Engineer: The target is 2-polyprenyl-3-methyl-5-hydroxy-6-metoxy-1,4-benzoquinol methylase from Marinobacter.

Target sequence: MEINAPTKLIIKKEPELFRQILPLKGACIVELGCGSAALTRYIANECEPASILACEVDLVQHTKNSARTNLPNVTFVVAGAENIPASDSSADIVLMFKSLHHVPKDRLADAMSEIFRVLRPGGLAYISEPVYAGDFNEILRLFHSEKTIRENAFKAVFSAVTEGIFELVSQHFFHMPRVFNSFDEFEQRMINVTHTDHRLTPELLAAVEARYSDFAEDGRVCLTAPMRVDLLRRPVA

Starting minibinder: MEPSFEEVLEAFRKHFGDEYVADLFDENSPEFKALREAHKRGKEAFADTFIVLYDDDVNPDDVLDLYDSILQ

Predicted structure:
């Protein structure tokens, strides 16, 4: 079980992967950390699930999702992965898209236990996580320190597999495109929304802009970000 | 008035660049088919599908603003 597979560049759209490897049609789904719910609404509209319980801890984002989404099989709740408001063995599939590394380190074991608890025997957990490597992360590493939290999330999954809580079904490694039309767009999307009011010094901001410019053509960056999916199964008793 | 699917694709191609969205111009690609079906449901479905397929870091409001600008 590996955190990264750096020797092969596979560019893929994530729905191509999860639609291929997950039995989404007719599934009772729990999504943890649904964010803006774009993926939630995509799955509800395109994959014919029975239901989606979409969990988000950010109350502002939750309120937007509830107001914007009018899908009868989607329910939004305010919850973290460490305390999922679902009954034991009630879910066929648990989904995490770039959300496990945001679970506090001291809650990661609780999150893995809750995912196990809500999954039916034989149910699947799809855990998609960014890998801290490659050219896009060369820009990020100047002001963004997610290396440790991404490693902690992987260690939690690794421990759950090696301790026999979950079976590892497969790992998938791919790259997702990352496009920014200007440094101003990069600043708004990546610096101003990293959940820190991170006021870069003028020197650090200039260094980030310089690094961005190393990859840019006419202010536009077209890079890829490496991703890992760990597909887990709750053992059939 | 709603923009046609081809008007939406052209606007998004100009904004994001050909090399990024080249598969939007292959009628047989899963991406083209998914976006065409989403367009039938409206701008919000199109925006969600575009974000999911191309750039999950994009603010949905910015994608909706681009869509709304096509016929203005």
């Amino acid at each position: 079980m590996e955190i990264n597979a750096p020797t092969k560049l596979i560019i893929k759209k994530e729905p191509e992967l999860f639609r291929q490897i997950l039995p989404l049609k007719g599934a009772c789904i729990v999504e943890l950390g649904c964010g803006s719910a774009a993926l939630t609404r995509y799955i509800a509209n395109e994959c014919e699930p029975a239901s989606i319980l979409a969990c988000e801890v950010d109350l502002v984002q939750h309120t937007k999702n509830s107001a914007r989404t009018n899908l009868p099989n989607v329910t939004f709740v305010v919850a973290g992965a460490e305390n999922i408001p679902a009954s034991d063995s009630s879910a066929d599939i648990v989904l995490m898209f770039k959300s496990l590394h945001h679970v506090p380190k001291d809650r990661l074991a609780d999150a893995m236990s809750e995912i196990f608890r809500v999954l039916r025997p034989g149910g699947l957990a799809y855990i998609s996580e960014p890998v801290y490597a490659g050219d896009f992360n060369e820009i990020l590493r100047l002001f963004h320190s997610e290396k440790t939290i991404r490693e902690n999330a992987f260690k939690a999954v690794f421990s759950a597999v090696t301790e026999g809580i979950f079976e590892l079904v497969s790992q998938h490694f791919f790259h997702m495109p990352r496009v920014f039309n200007s440094f101003d767009e990069f600043e708004q999307r990546m610096i101003n929304v990293t959940h820190t009011d991170h006021r870069l010094t003028p020197e650090l901001l200039a260094a980030v802009e310089a690094r961005y410019s190393d990859f840019a053509e006419d202010g536009r960056v077209c890079l890829t970000a490496p991703m890992r999916v760990d597909l887990l199964r709750r053992p059939v008793a | 008035m709603e923009p046609s699917f081809e008007e939406v694709l052209e606007a998004f191609r100009k904004h994001f660049g050909d090399e990024y969205v080249a598969d939007l111009f292959d009628e047989n690609s899963p991406e083209f088919k998914a976006l065409r079906e989403a367009h039938k449901r409206g701008k919000e479905a199109f925006a969600d599908t575009f974000i999911v397929l191309y750039d999950d870091d994009v603010n949905p409001d910015d994608v909706l603003d681009l869509y709304d600008s096509i016929l203005q």

Analyst: All structures here, and all gains, losses or ties in binding, are computed rather than measured.

Engineer: What happens with G17D in a binder loop and R41N in helix 2?

Analyst: Predicted affinity decreases. Asp17 adds a salt bridge to target Arg220 and touches Val179, but Asn41 gives up the arginine's contact with target Asn45 and salt bridge to Glu46. That loss may outweigh the gain. The start remains the parent, the best design so far, until something improves on it.

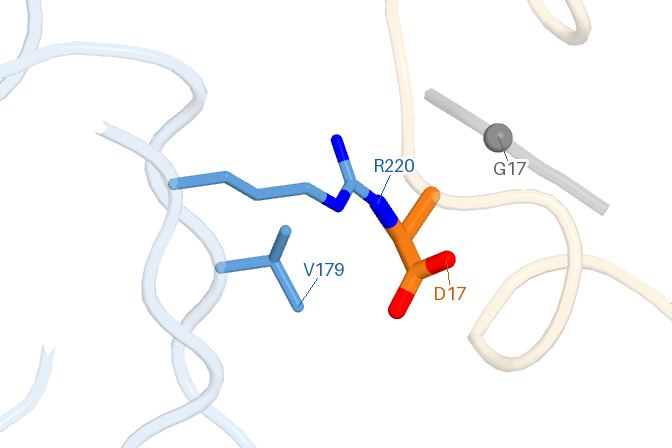
G17D with target Val179 and Arg220; close-ups show old side chains gray, new ones orange and target residues blue. Here and below, any dashes link polar atoms that lie close in one sampled model; the text goes by what most predictions agree on, which may be fewer bonds.

Engineer: How about R41M with D48E in helix 3?

Analyst: This is computed to be strongly unfavorable, and no reliable bound arrangement emerges. In the parent, binder Arg41 pairs with target Glu46, and binder Asp48 with target Arg41 and Arg68. Losing one charge while shifting the other could disrupt both anchors.

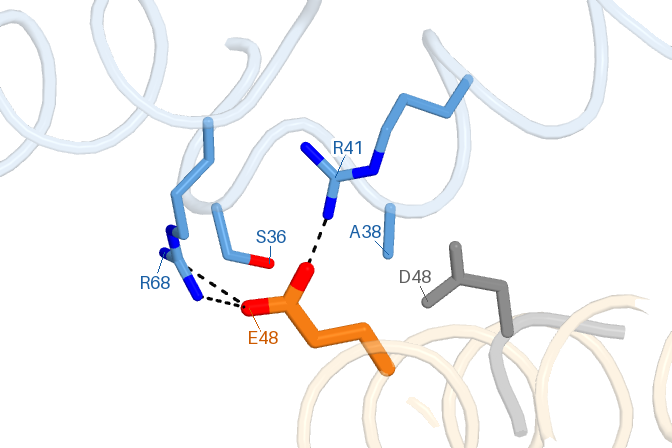
D48E with target Ser36, Ala38, Arg41 and Arg68.

Engineer: And the loop substitutions D18S and V58L?

Analyst: They are expected to enhance affinity, and both enter the parent. Position 18 has no lasting contact either way, while the longer Leu58 reaches target Arg189. Binder His15 gains a backbone hydrogen bond to target Asn181, and binder Asp55 a salt bridge to Arg178, though binder Asp48 loses Arg68. Neither substitution can be credited alone.

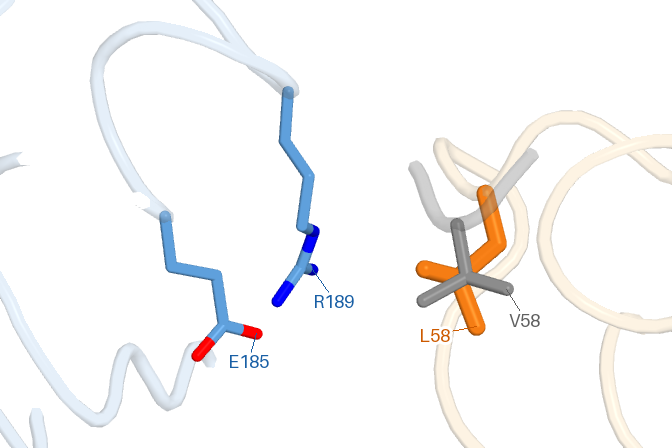
V58L with target Glu185 and Arg189.

Engineer: What about F16L in helix 1 and L53E in helix 3?

Analyst: The pair is predicted to be deleterious. Phe16's backbone hydrogen bond to target Arg220 disappears. Glu53 hydrogen-bonds to target Tyr42 but leaves Lys13, which also loses binder Asp23 and Tyr54. Leucine may be better at holding that cluster together.

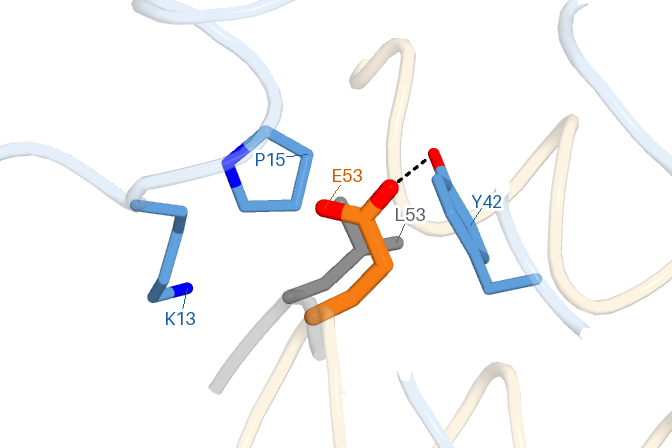
L53E with target Lys13, Pro15 and Tyr42.

Engineer: Suppose we combine E31Q in helix 2 with L58W?

Analyst: That is expected to reduce affinity. Gln31 stays against target Lys13 and adds a hydrogen bond to Glu16, while Trp58 meets target Arg189 as leucine does. The contacts leave the decline unexplained.

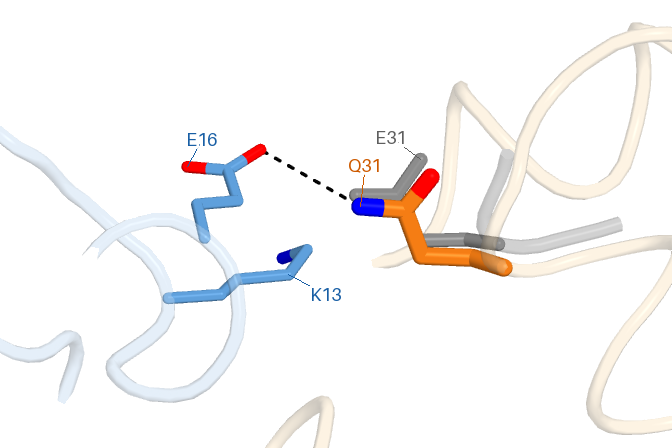
E31Q with target Lys13 and Glu16.

Engineer: What do D48N and, in helix 4, D61N do?

Analyst: Predicted affinity falls. Asn48 hydrogen-bonds to target Arg41 and the Ala38 backbone, but cannot form aspartate's salt bridge. Position 61 only grazes the target either way, and binder Ile51, Asp57 and Pro60 each lose a contact. Neutral amides probably suit this basic surface less well.

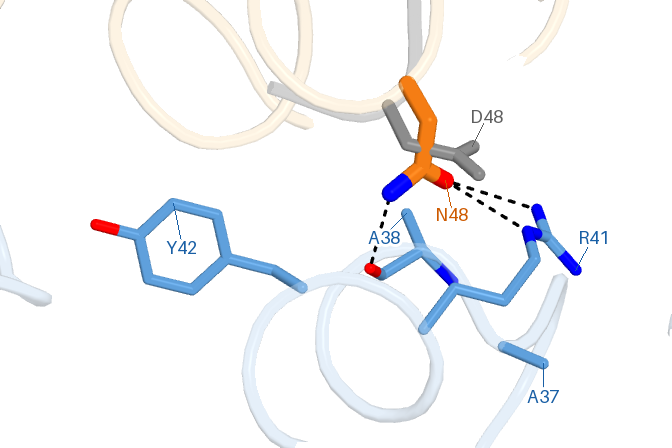
D48N with target Ala37, Ala38, Arg41 and Tyr42.

Engineer: How does H15K in helix 1 fare with the loop substitution D56N?

Analyst: The design is predicted to be neutral, so the parent stays. Lys15 loses histidine's backbone hydrogen bond to target Asn181. Asn56 trades salt bridges with target Lys98 and Arg178 for a hydrogen bond to Lys98, but no longer puts a negative charge near Glu14, which may compensate.

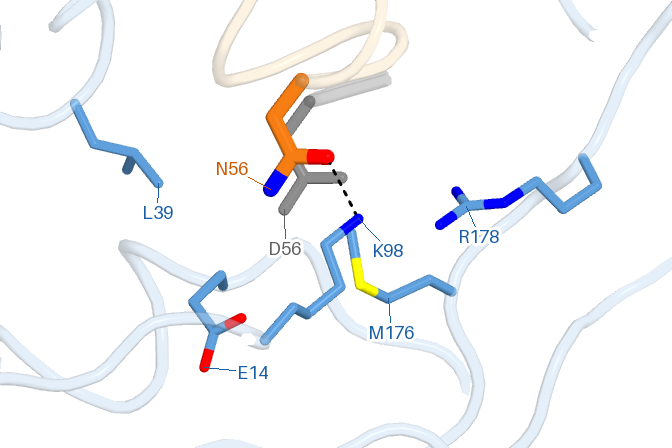
D56N with target Glu14, Leu39, Lys98, Met176 and Arg178.

Engineer: And H15T with L53V?

Analyst: Together they are computed to be unfavorable. Thr15 keeps the backbone bond to target Asn181, but the shorter Val53 leaves target Pro15 and only brushes Lys13. Binder Glu31 also loses Lys13, so leucine's reach again seems useful.

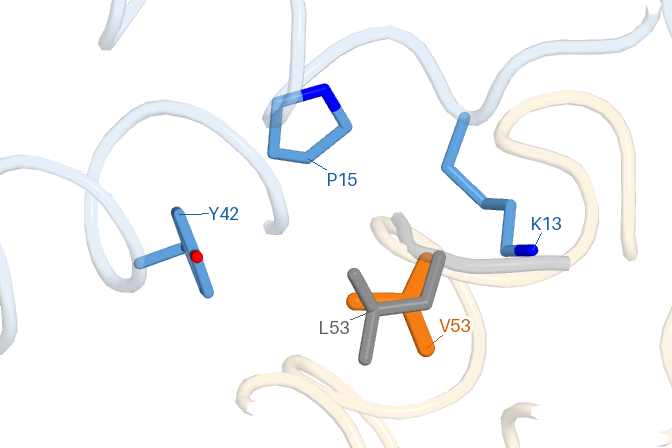
L53V with target Lys13, Pro15 and Tyr42.

Engineer: What comes of D56S with P60M in helix 4?

Analyst: Predicted affinity is essentially unchanged, and neither is kept. Like asparagine, Ser56 hydrogen-bonds to target Lys98, suggesting that a charge is dispensable here. Met60 lies against target Arg68 instead of Ser36, and binder Leu58 loses Arg189.

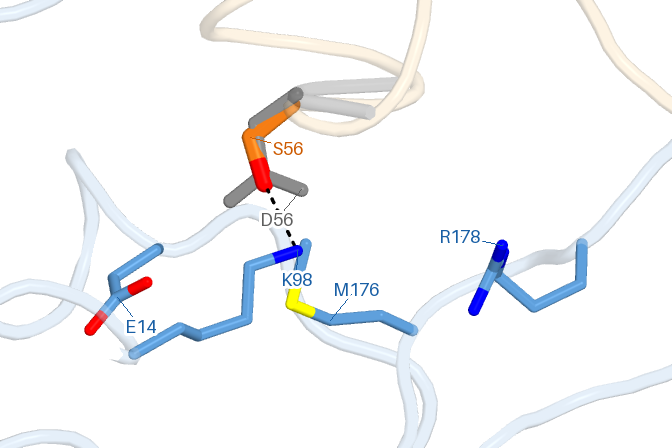
D56S with target Glu14, Lys98, Met176 and Arg178.

Engineer: How about F16Q with the loop substitution D55E?

Analyst: These are expected to reduce affinity. Position 16's backbone bond moves from target Arg220 to Asn181, and binder Tyr20 leaves target Val179. Glu55 keeps the salt bridge to target Arg189 but loses Arg178, perhaps because its longer side chain misplaces the charge.

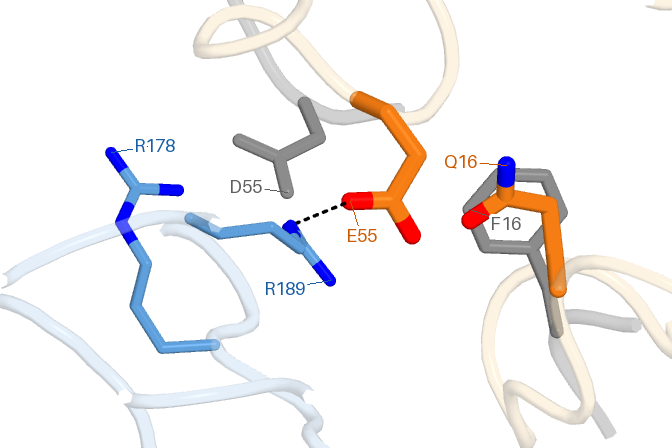
D55E, from the design with F16Q, with target Arg178 and Arg189.

Engineer: What about E44R and V52Y, both in helix 3?

Analyst: Predicted affinity decreases sharply, and the complex cannot be modelled with confidence. The parent's Glu44 only skims target Arg68, whereas its Val52 nestles among target Pro15, Ala38, Leu39 and Tyr42. Tyrosine is plausibly too large for that pocket, though Arg44 may contribute.

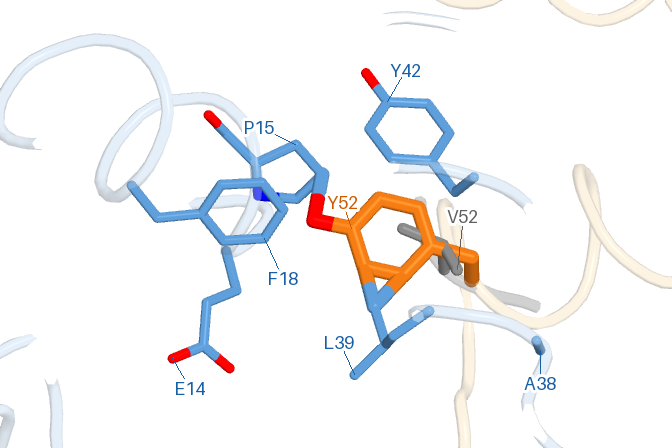
V52Y with target Glu14, Pro15, Phe18, Ala38, Leu39 and Tyr42.

Engineer: And R41N with V52I?

Analyst: This is predicted to be strongly deleterious. Asn41 again forfeits the salt bridge to target Glu46, while Ile52 touches the same pocket residues as valine. The earlier design with R41N suffers less, hinting that even one extra carbon crowds the pocket.

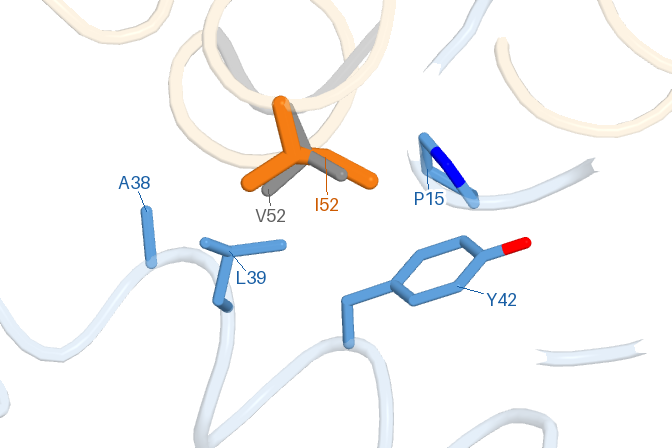
V52I with target Pro15, Ala38, Leu39 and Tyr42.

Engineer: What if E44R comes with P60E?

Analyst: The combination is computed to be unfavorable. Glu60 exchanges proline's contact with target Ser36 for salt bridges to target Arg41 and Arg68. However, Arg44 brings a positive charge against that same Arg68, and repulsion may outweigh the new pairings.

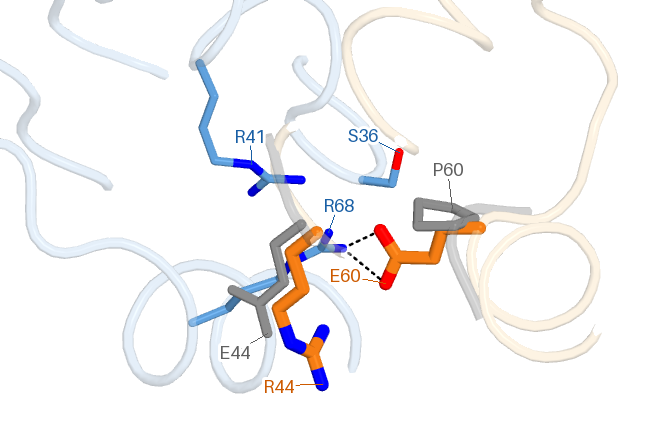
P60E, from the design with E44R, with target Ser36, Arg41 and Arg68.

Engineer: How does H15K do with the loop substitution V21T?

Analyst: Predicted affinity increases, and both join the parent. Lys15 retains the backbone bond to target Asn181, and position 21 makes no sustained contact before or after. Nearby, binder Ser18 gains target Val179, binder Tyr20 gains Ile11, and binder Gly17 takes over Phe16's backbone bond to Arg220. The loop may settle better, though neither substitution is tested alone.

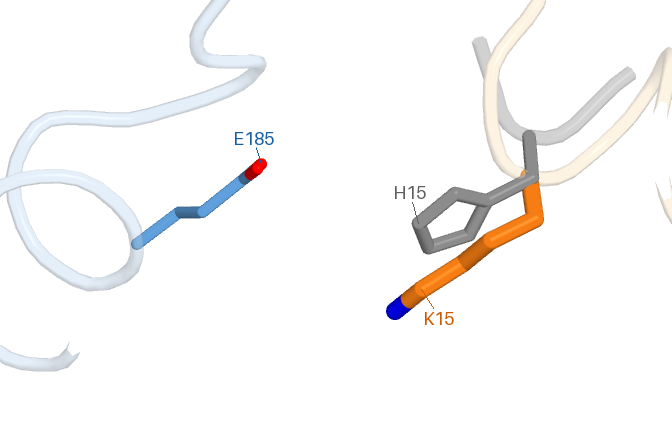
H15K with target Glu185.

Engineer: And V52I with the loop substitution D57I?

Analyst: They are expected to reduce affinity greatly. Ile57 touches target Arg178 and Met190 but sacrifices salt bridges to Lys98 and Arg178. Ile52 keeps valine's partners, yet binder Ile51 loses target Ala38 and binder Pro60 loses Ser36. Crowding could explain this, although the lost charge may also matter.

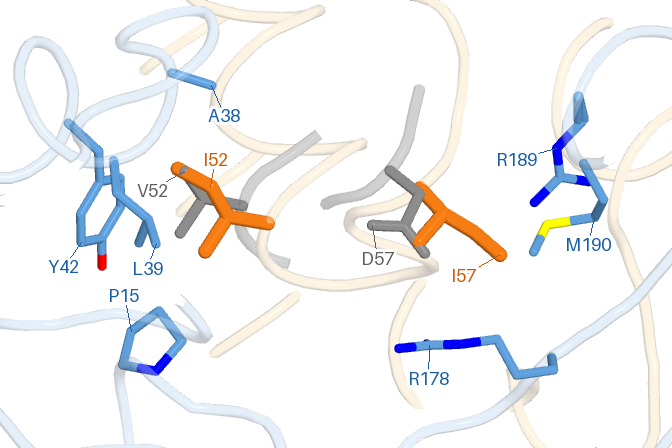
V52I and D57I with target Pro15, Ala38, Leu39, Tyr42, Arg178, Arg189 and Met190.

Engineer: Which design is best overall?

Analyst: The one carrying H15K, D18S, V21T and V58L. Its predicted affinity is far higher than the start's, and its interface is modelled with confidence.

Final sequence: MEPSFEEVLEAFRKKFGSEYTADLFDENSPEFKALREAHKRGKEAFADTFIVLYDDDLNPDDVLDLYDSILQ

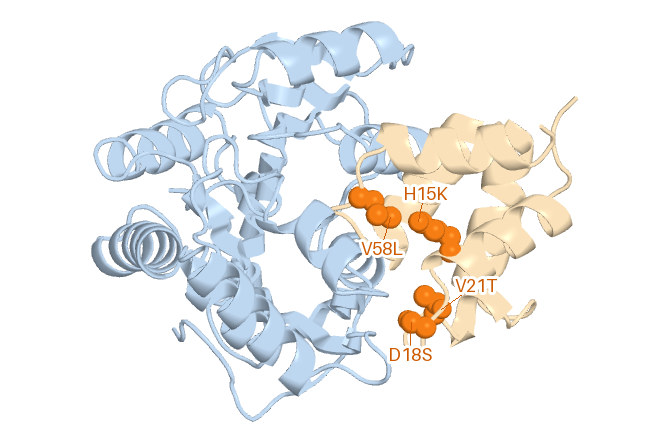
The final complex, with the target pale blue, the binder pale orange and side chains that differ from the start as orange spheres.

Engineer: So what does this target want from a binder?

Analyst: Since substitutions come in pairs, single-position preferences are inferences. The predictions favor a small hydrophobic valine at binder position 52, in the pocket of target Pro15, Ala38, Leu39 and Tyr42, flanked by binder Thr49 and Ile51. Binder Leu53, Tyr54, Asp23 and Glu31 gather around target Lys13. The binder's aromatic Tyr20 covers target Ile11, Pro177, Val179, Cys222 and Thr224, while backbone bonds from binder positions 15 and 17 hold Asn181 and Arg220.

They also favor complementary charges: binder Arg41 for target Glu46, and aspartates at binder positions 48, 55, 57 and 61 for the target's basic Arg41, Arg189, Lys98, Arg178, Lys64 and Arg68. Binder position 56 appears to tolerate a small neutral polar residue. The changes they argue against are enlarging binder Val52, shortening or charging Leu53, replacing Phe16, neutralizing or lengthening those salt-bridging side chains, and placing a positive charge beside target Arg68.